# Design review: a nanobody against outer membrane porin F

The target was outer membrane porin F from Candidatus Venteria ishoeyi, possibly a single domain of it.

Target sequence: MKLDELANVFTKYPENIITLEGHTDSDGSDAYNQKLSEQRAAAIERYLRHKNLNIARLTSVGYGESHPIASNATASGKAQNRRVEIKISVDPKRVPQTGVPQGTPYN

Starting nanobody: QVQLQESGGGLVQAGGSLRLSCAASGSLLSNYNVDWDRQAPGKQRELVATIKRDGSTNYADSVKGRFTISRDNAKNTVYLQMNSLKPEDTAVYYCNASIQDMPGINLHYWGQGTQVTVSS

Co-folded model of the target and the binder:
Amino acid sequence: MKLDELANVFTKYPENIITLEGHTDSDGSDAYNQKLSEQRAAAIERYLRHKNLNIARLTSVGYGESHPIASNATASGKAQNRRVEIKISVDPKRVPQTGVPQGTPYN
Amino acid sequence: QVQLQESGGGLVQAGGSLRLSCAASGSLLSNYNVDWDRQAPGKQRELVATIKRDGSTNYADSVKGRFTISRDNAKNTVYLQMNSLKPEDTAVYYCNASIQDMPGINLHYWGQGTQVTVSS
């Protein structure tokens, strides 16, 4: 159900370059969370490719728990950290630099 | 779908000023959090400034007091006013609009970037 809603969003952007970034809260080990975040992003990528969306470039990556957007000290904050960030460029002729460094937070 | 176009970059001497613009089409930027990021050659992309939907702002320590982010809803444009520029500010500057589409899913739309070069 949730993936069907996500597929509908991507139907609006068939010519985009799309990166799926998986994230976790801080519960569990770094290694476990890295794998979980990668799996979460990859599952969404696999689903989208099966839906035959005209997505010019689609990739996935996991960040584990390394990029929180809220406090891991609260249930609400952890829920916000358990997420996928979907990055979309609307100009394929002028692609944002591919290979933007992974695994470090914006500071 | 929102499309972003950065402009206002160029070559400027240290101590000078530039104003970057991020003009949007396809959707209203007032519904989004808008960031300016930068990436210098061989370096990681870094967050420079944020203006949230509610108008609140945040800045990287390296630019506080020198840069100001603002939004003009009538022009559907976000600006980055850059004063007291230093050679270290040399980078490609990108704007990025983000919105939470549903719980656990956040969307980010990126522009193509504009080059800022600060000479000593």

The starting binder laid CDR3 along the target strand from V84 to I88, pairing backbones through G104, N106, H108 and framework W110. Binder I105, L107 and Y109 rested against target I86 or I88, while N106 and H108 hydrogen-bonded to target E85.

All structures and binding effects here were predicted by computation, not measured. Numbering is sequential along each chain, not by an antibody scheme. Each mutant was made from the current lead and compared with it, and only improvements were carried forward.

## 1. D101S

Binder D101, in CDR3, had no steady target contact. The serine substitution was modeled, and it appeared to enhance binding, making this mutant the current lead. S101 only grazed target L6, but the binder repositioned and its M102 met target K2. Removing a charge near the hydrophobic L6 may have helped.

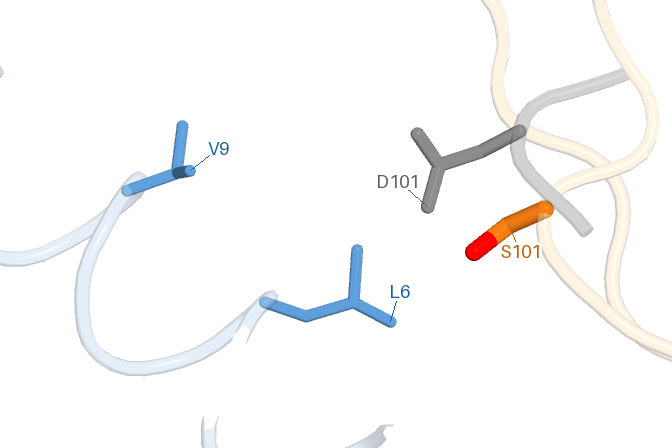
D101S near target L6 and V9, with the old side chain gray, the new one orange and target residues blue. Throughout, dashed lines are the polar contacts of just the one model drawn; the description keeps to bonds found in a majority of the models.

## 2. L107Y

Binder L107, in CDR3, sat against target L6, I86 and I88, between a helix and the strand. With tyrosine there, predicted affinity fell. Y107 kept those partners and reached target M1, but the binder moved, suggesting that the larger ring fitted less comfortably.

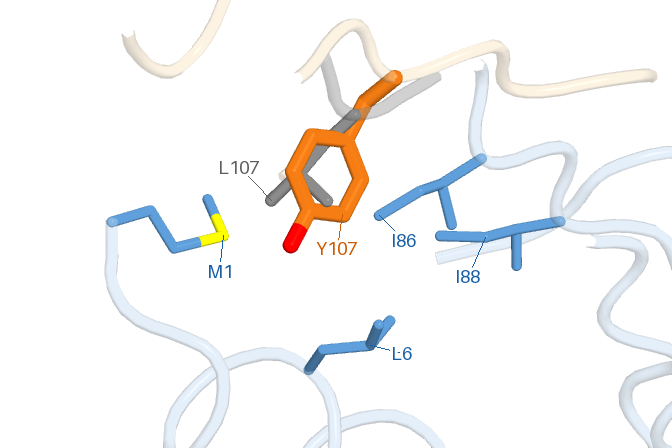
L107Y with target M1, L6, I86 and I88.

## 3. L107R

Arginine replaced the same leucine, which touched target L6, I86 and I88. Under this change, predicted binding was worse. R107 still reached these residues, while binder Q1 lost target V9. Arginine's hydrocarbon stem can mimic leucine, but its charged tip probably suited the nonpolar patch poorly.

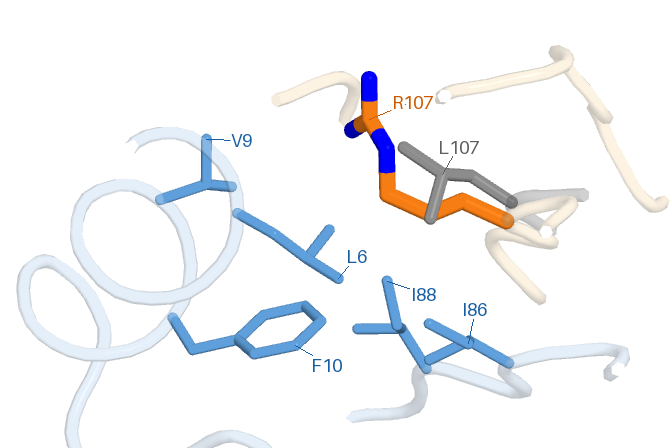
L107R with target L6, V9, F10, I86 and I88.

## 4. L107D

Aspartate next took the leucine's place against target L6, I86 and I88. In the model, it appeared to impair binding severely. No reliable bound arrangement emerged, so there were no contacts to read. A short carboxylate would offer little hydrophobic surface and be costly to bury.

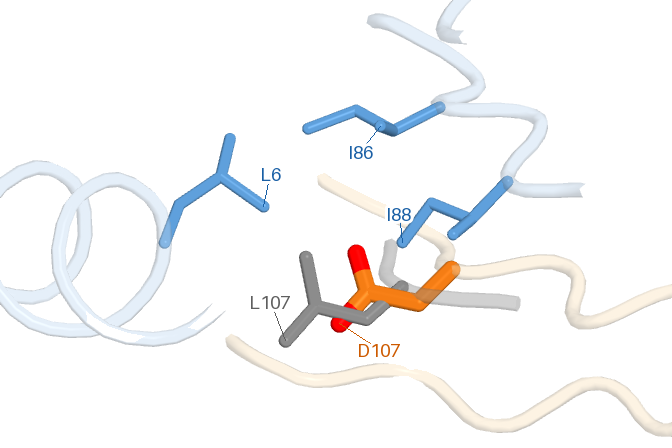
L107D with target L6, I86 and I88.

## 5. N106W

Binder N106, in CDR3, paired its backbone with target V84 and I86 and hydrogen-bonded to E85. When it became tryptophan, expected affinity dropped. W106 kept the pairing and lay against target R83, E85 and Y106, but the E85 hydrogen bond was gone. The added surface apparently did not make up for that polar match.

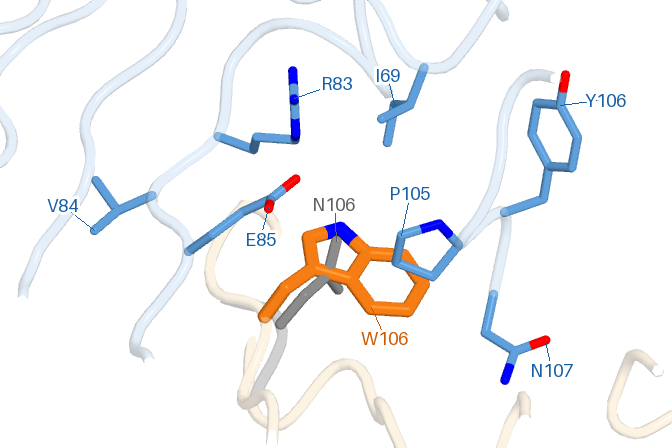
N106W with target R83, V84, E85 and Y106.

## 6. I105V/Y109E

In CDR3, binder I105 touched target I44 and I86, and Y109 leaned on I88. Under the two changes, predicted binding was far worse. V105 no longer reached I44, E109 only skimmed target V9 and I88, and binder L107 lost target L6. Thinner hydrophobic coverage was a likely cause, though neither change could be blamed alone.

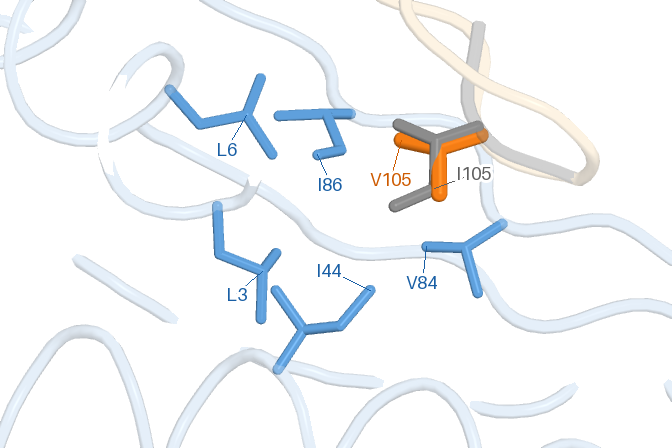
The I105V change with target L3, L6, I44, V84 and I86.

## 7. Y109N

Here only binder Y109, which covered target I88, was changed. The modeled asparagine appeared to weaken binding. N109 hardly reached I88, although binder M102 gained target M1. As with glutamate, a smaller polar side chain probably left the isoleucine too exposed.

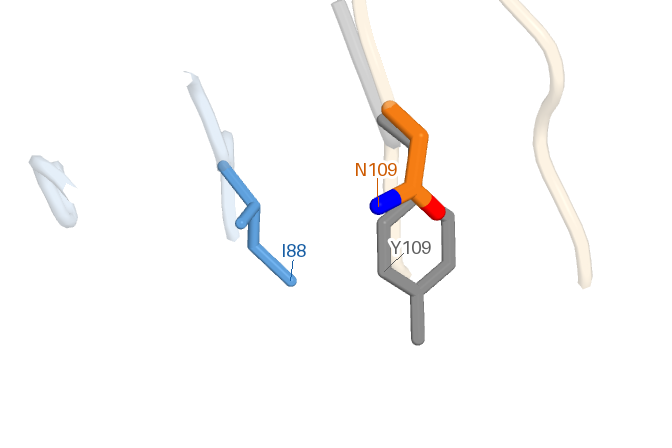
Y109N with target I88.

## 8. L107Y/Y109F

This mutant altered binder L107, against target L6, I86 and I88, together with Y109, against I88. With both changes, computed affinity declined. F109 kept I88, and binder Y107 and S101 hydrogen-bonded to the backbone of target M1, while binder M102 lost target K2. L107Y had already been unfavorable alone, so this said little about phenylalanine at 109.

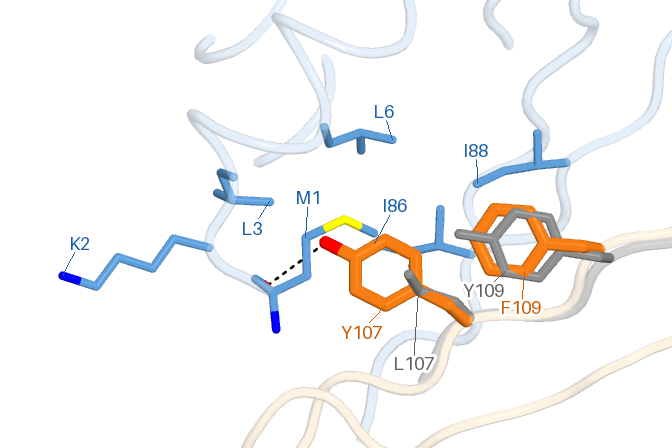
L107Y/Y109F with target M1, K2, L3, L6, I86 and I88.

## 9. I105W

Binder I105 bridged target I44, in a helix, and I86, in the strand. Under tryptophan, predicted binding was poorer. W105 also touched target L3, L6 and V84, yet the binder shifted and its Q1 left target V9. The bulky ring may have displaced the loop from a better fit.

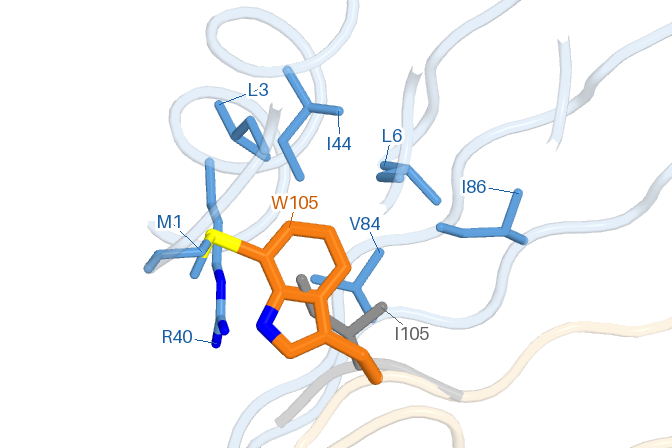
I105W with target L3, L6, I44, V84 and I86.

## 10. L107K

Lysine was placed where binder L107 met target L6, I86 and I88. As modeled, it appeared to impair binding greatly, and no dependable complex was obtained. Together with arginine and aspartate, this suggested that the patch disfavored charge of either sign.

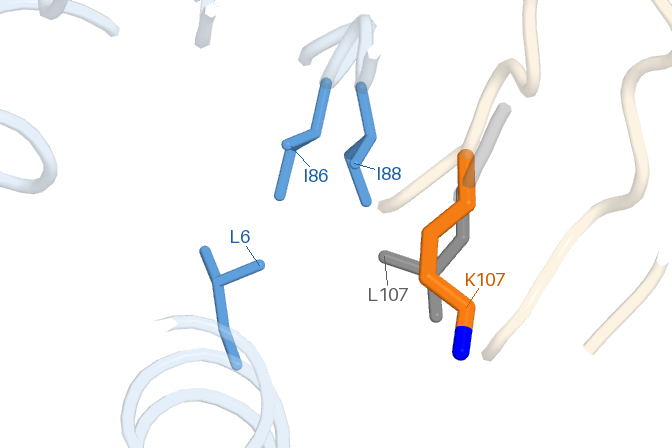
L107K with target L6, I86 and I88.

## 11. D35Y

Binder D35, in CDR1, made no lasting contact with the target. With tyrosine there, predicted affinity rose, and this mutant became the current lead. Y35 and framework L47 both met target Y106, near the chain's end, while binder H108 lost its side-chain contacts with target E85 and K87. The ring probably supplied a packing surface that aspartate could not.

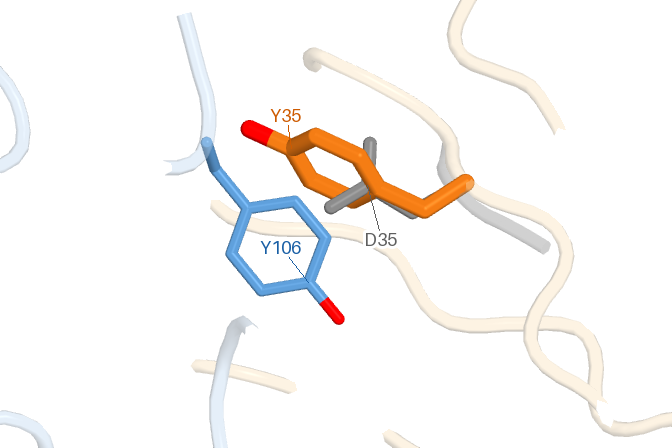
D35Y with target Y106.

## 12. H108S/Y109F

Binder H108 now only paired its backbone with target I86 and I88, and Y109 rested on I88. Under the two changes, predicted binding was better, and both entered the current lead.

S108 and F109 kept those contacts, but the binder settled differently. Its R45 formed a salt bridge with target E21 and a backbone hydrogen bond with H67. Binder Y35 moved to target I69, and both it and L47 left target Y106. The gain may have come from this reseating, but neither change was isolated.

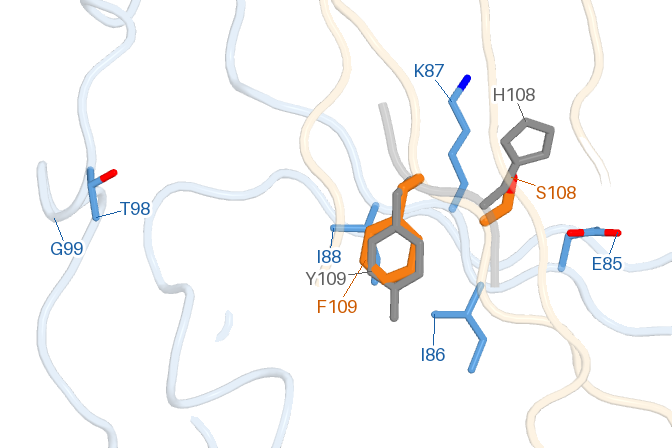
H108S/Y109F with target E85, I86, K87 and I88.

## 13. S101Y

Binder S101 had only brushed target L6. Tyrosine was modeled in its place and appeared to strengthen binding, so it joined the current lead. Y101 lay against target K2 and L6 and made hydrogen bonds with K2, including to its backbone. The long, neutral side chain seemed able to engage a helix that serine scarcely reached.

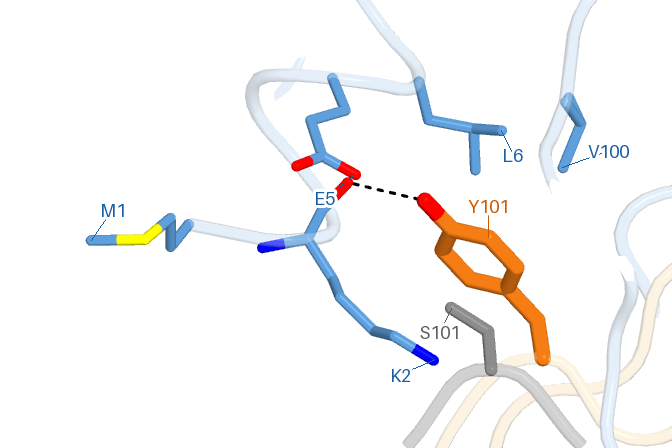
S101Y with target M1, K2, E5 and L6.

## 14. S108G

Binder S108 paired its backbone with target I86 and I88. With glycine there, expected affinity fell steeply. The pairing survived, but binder Y35 lost target I69 and Q112 lost target P92, while binder Y35 and N96 gained hydrogen bonds to target K87. These trades did not clearly explain so large a drop; glycine's flexibility may have made the paired strand costlier to form.

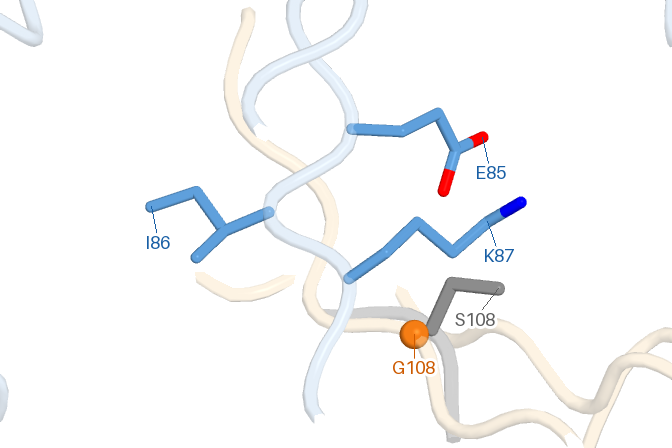
S108G with target E85, I86 and K87.

## 15. L107F

In the current lead, binder L107 touched target L6 and I86. Under phenylalanine, predicted binding was worse. F107 added target V9 and I88, but binder Y101 lost its hold on target K2. As with tyrosine, a ring here seemed to gain local contact at the expense of the overall fit.

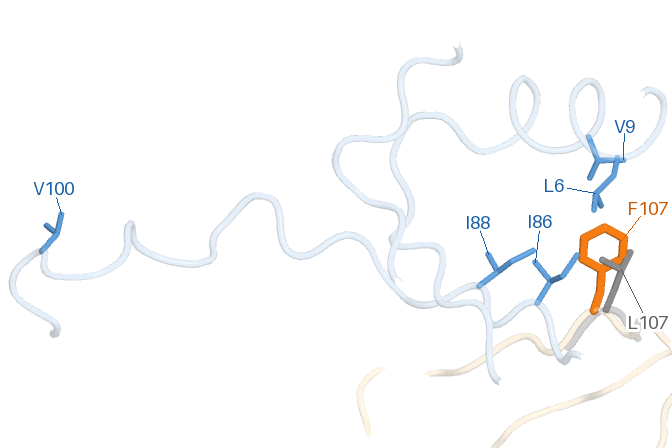
L107F with target L6, V9, I86 and I88.

## 16. Y35D

Binder Y35, now against target I69, was returned to aspartate. The modeled reversal appeared to reduce binding. D35 again found no steady partner, and binder S98 lost its hydrogen bond to target E85. This supported a benefit from tyrosine even after its partner had changed.

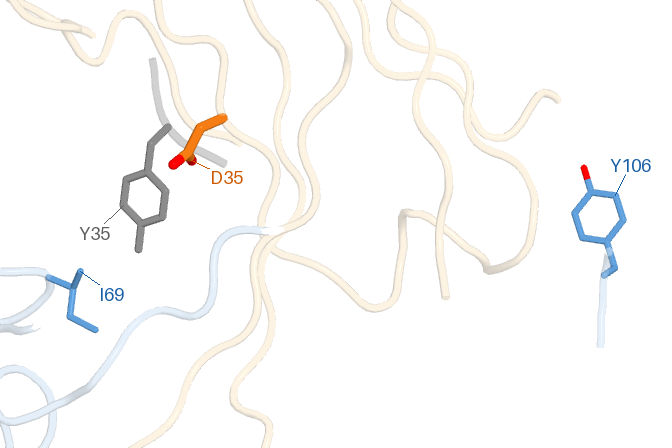
Y35D with target I69 and Y106.

## 17. S108D

Aspartate replaced binder S108, whose backbone was paired with target I86 and I88. With this change, computed affinity dropped sharply. D108 kept the pairing and touched target K87, but sat close to the likewise negative E85. Repulsion probably unsettled the interface, which also lost the salt bridge from binder R45 to target E21 and the hydrogen bond from binder S98 to E85.

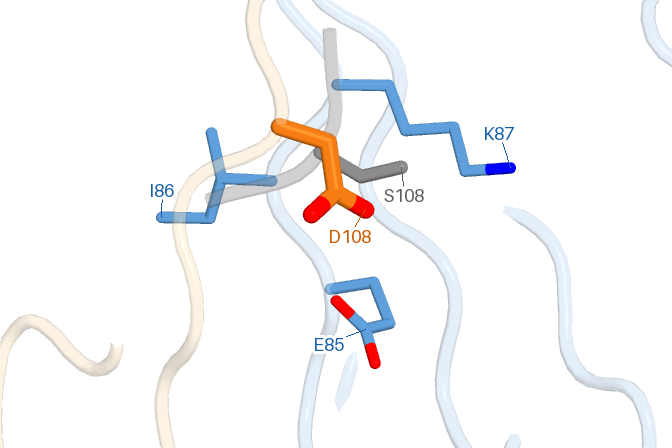
S108D with target E85, I86 and K87.

## 18. K52Y

Binder K52, in CDR2, hydrogen-bonded to the backbone of target I69 and touched target N107. Under tyrosine, predicted binding was far worse. Y52 still bonded to I69 and now leaned on it, but lost N107, while binder Y35 lost I69. The rings may have competed for one spot, and losing a positive charge near the target's C-terminus may also have mattered.

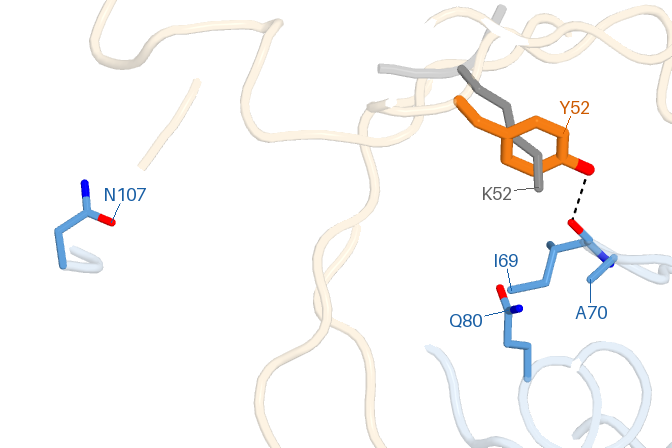
K52Y with target I69, A70, Q80 and N107.

## The final design

The best design was mutant 13, which carried D35Y/D101Y/H108S/Y109F relative to the start. It was predicted to bind far better than the starting nanobody, with a confidently modeled interface.

Final sequence: QVQLQESGGGLVQAGGSLRLSCAASGSLLSNYNVYWDRQAPGKQRELVATIKRDGSTNYADSVKGRFTISRDNAKNTVYLQMNSLKPEDTAVYYCNASIQYMPGINLSFWGQGTQVTVSS

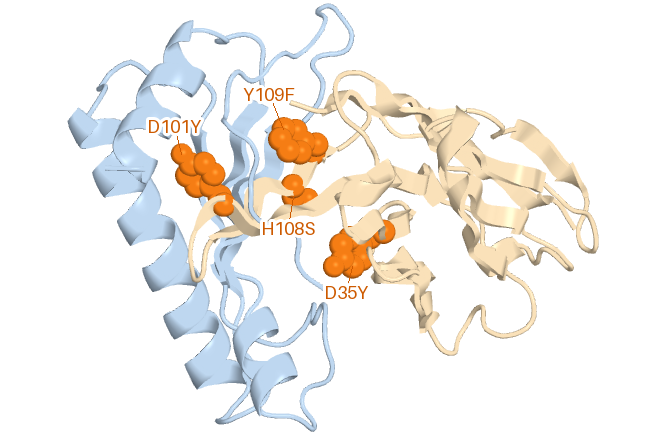
The whole final complex, with the target pale blue, the binder pale orange and side chains that differ from the start as orange spheres.

## What this target wants

The predictions favored an interface built on backbone pairing between binder positions 104, 106, 108 and 110 and target V84, I86 and I88. On the hydrophobic side of that strand, they favored isoleucine at binder 105, leucine at 107 and an aromatic ring at 109. On the polar side, around target E85 and K87, they favored asparagine at binder 106 and serine at 108, although serine's gain was seen only alongside Y109F.

Beyond the strand, the models preferred tyrosine at binder 101 against target K2 and L6, tyrosine at 35 against target I69, and lysine at 52 between target I69 and N107. They argued against charges or rings at binder 107, tryptophan at 105 or 106, glycine or aspartate at 108, small polar residues at 109 and tyrosine at 52. Bulkier side chains along the strand often touched more of the target yet lowered predicted binding, whereas the tyrosines that helped filled positions that had been making little or no contact.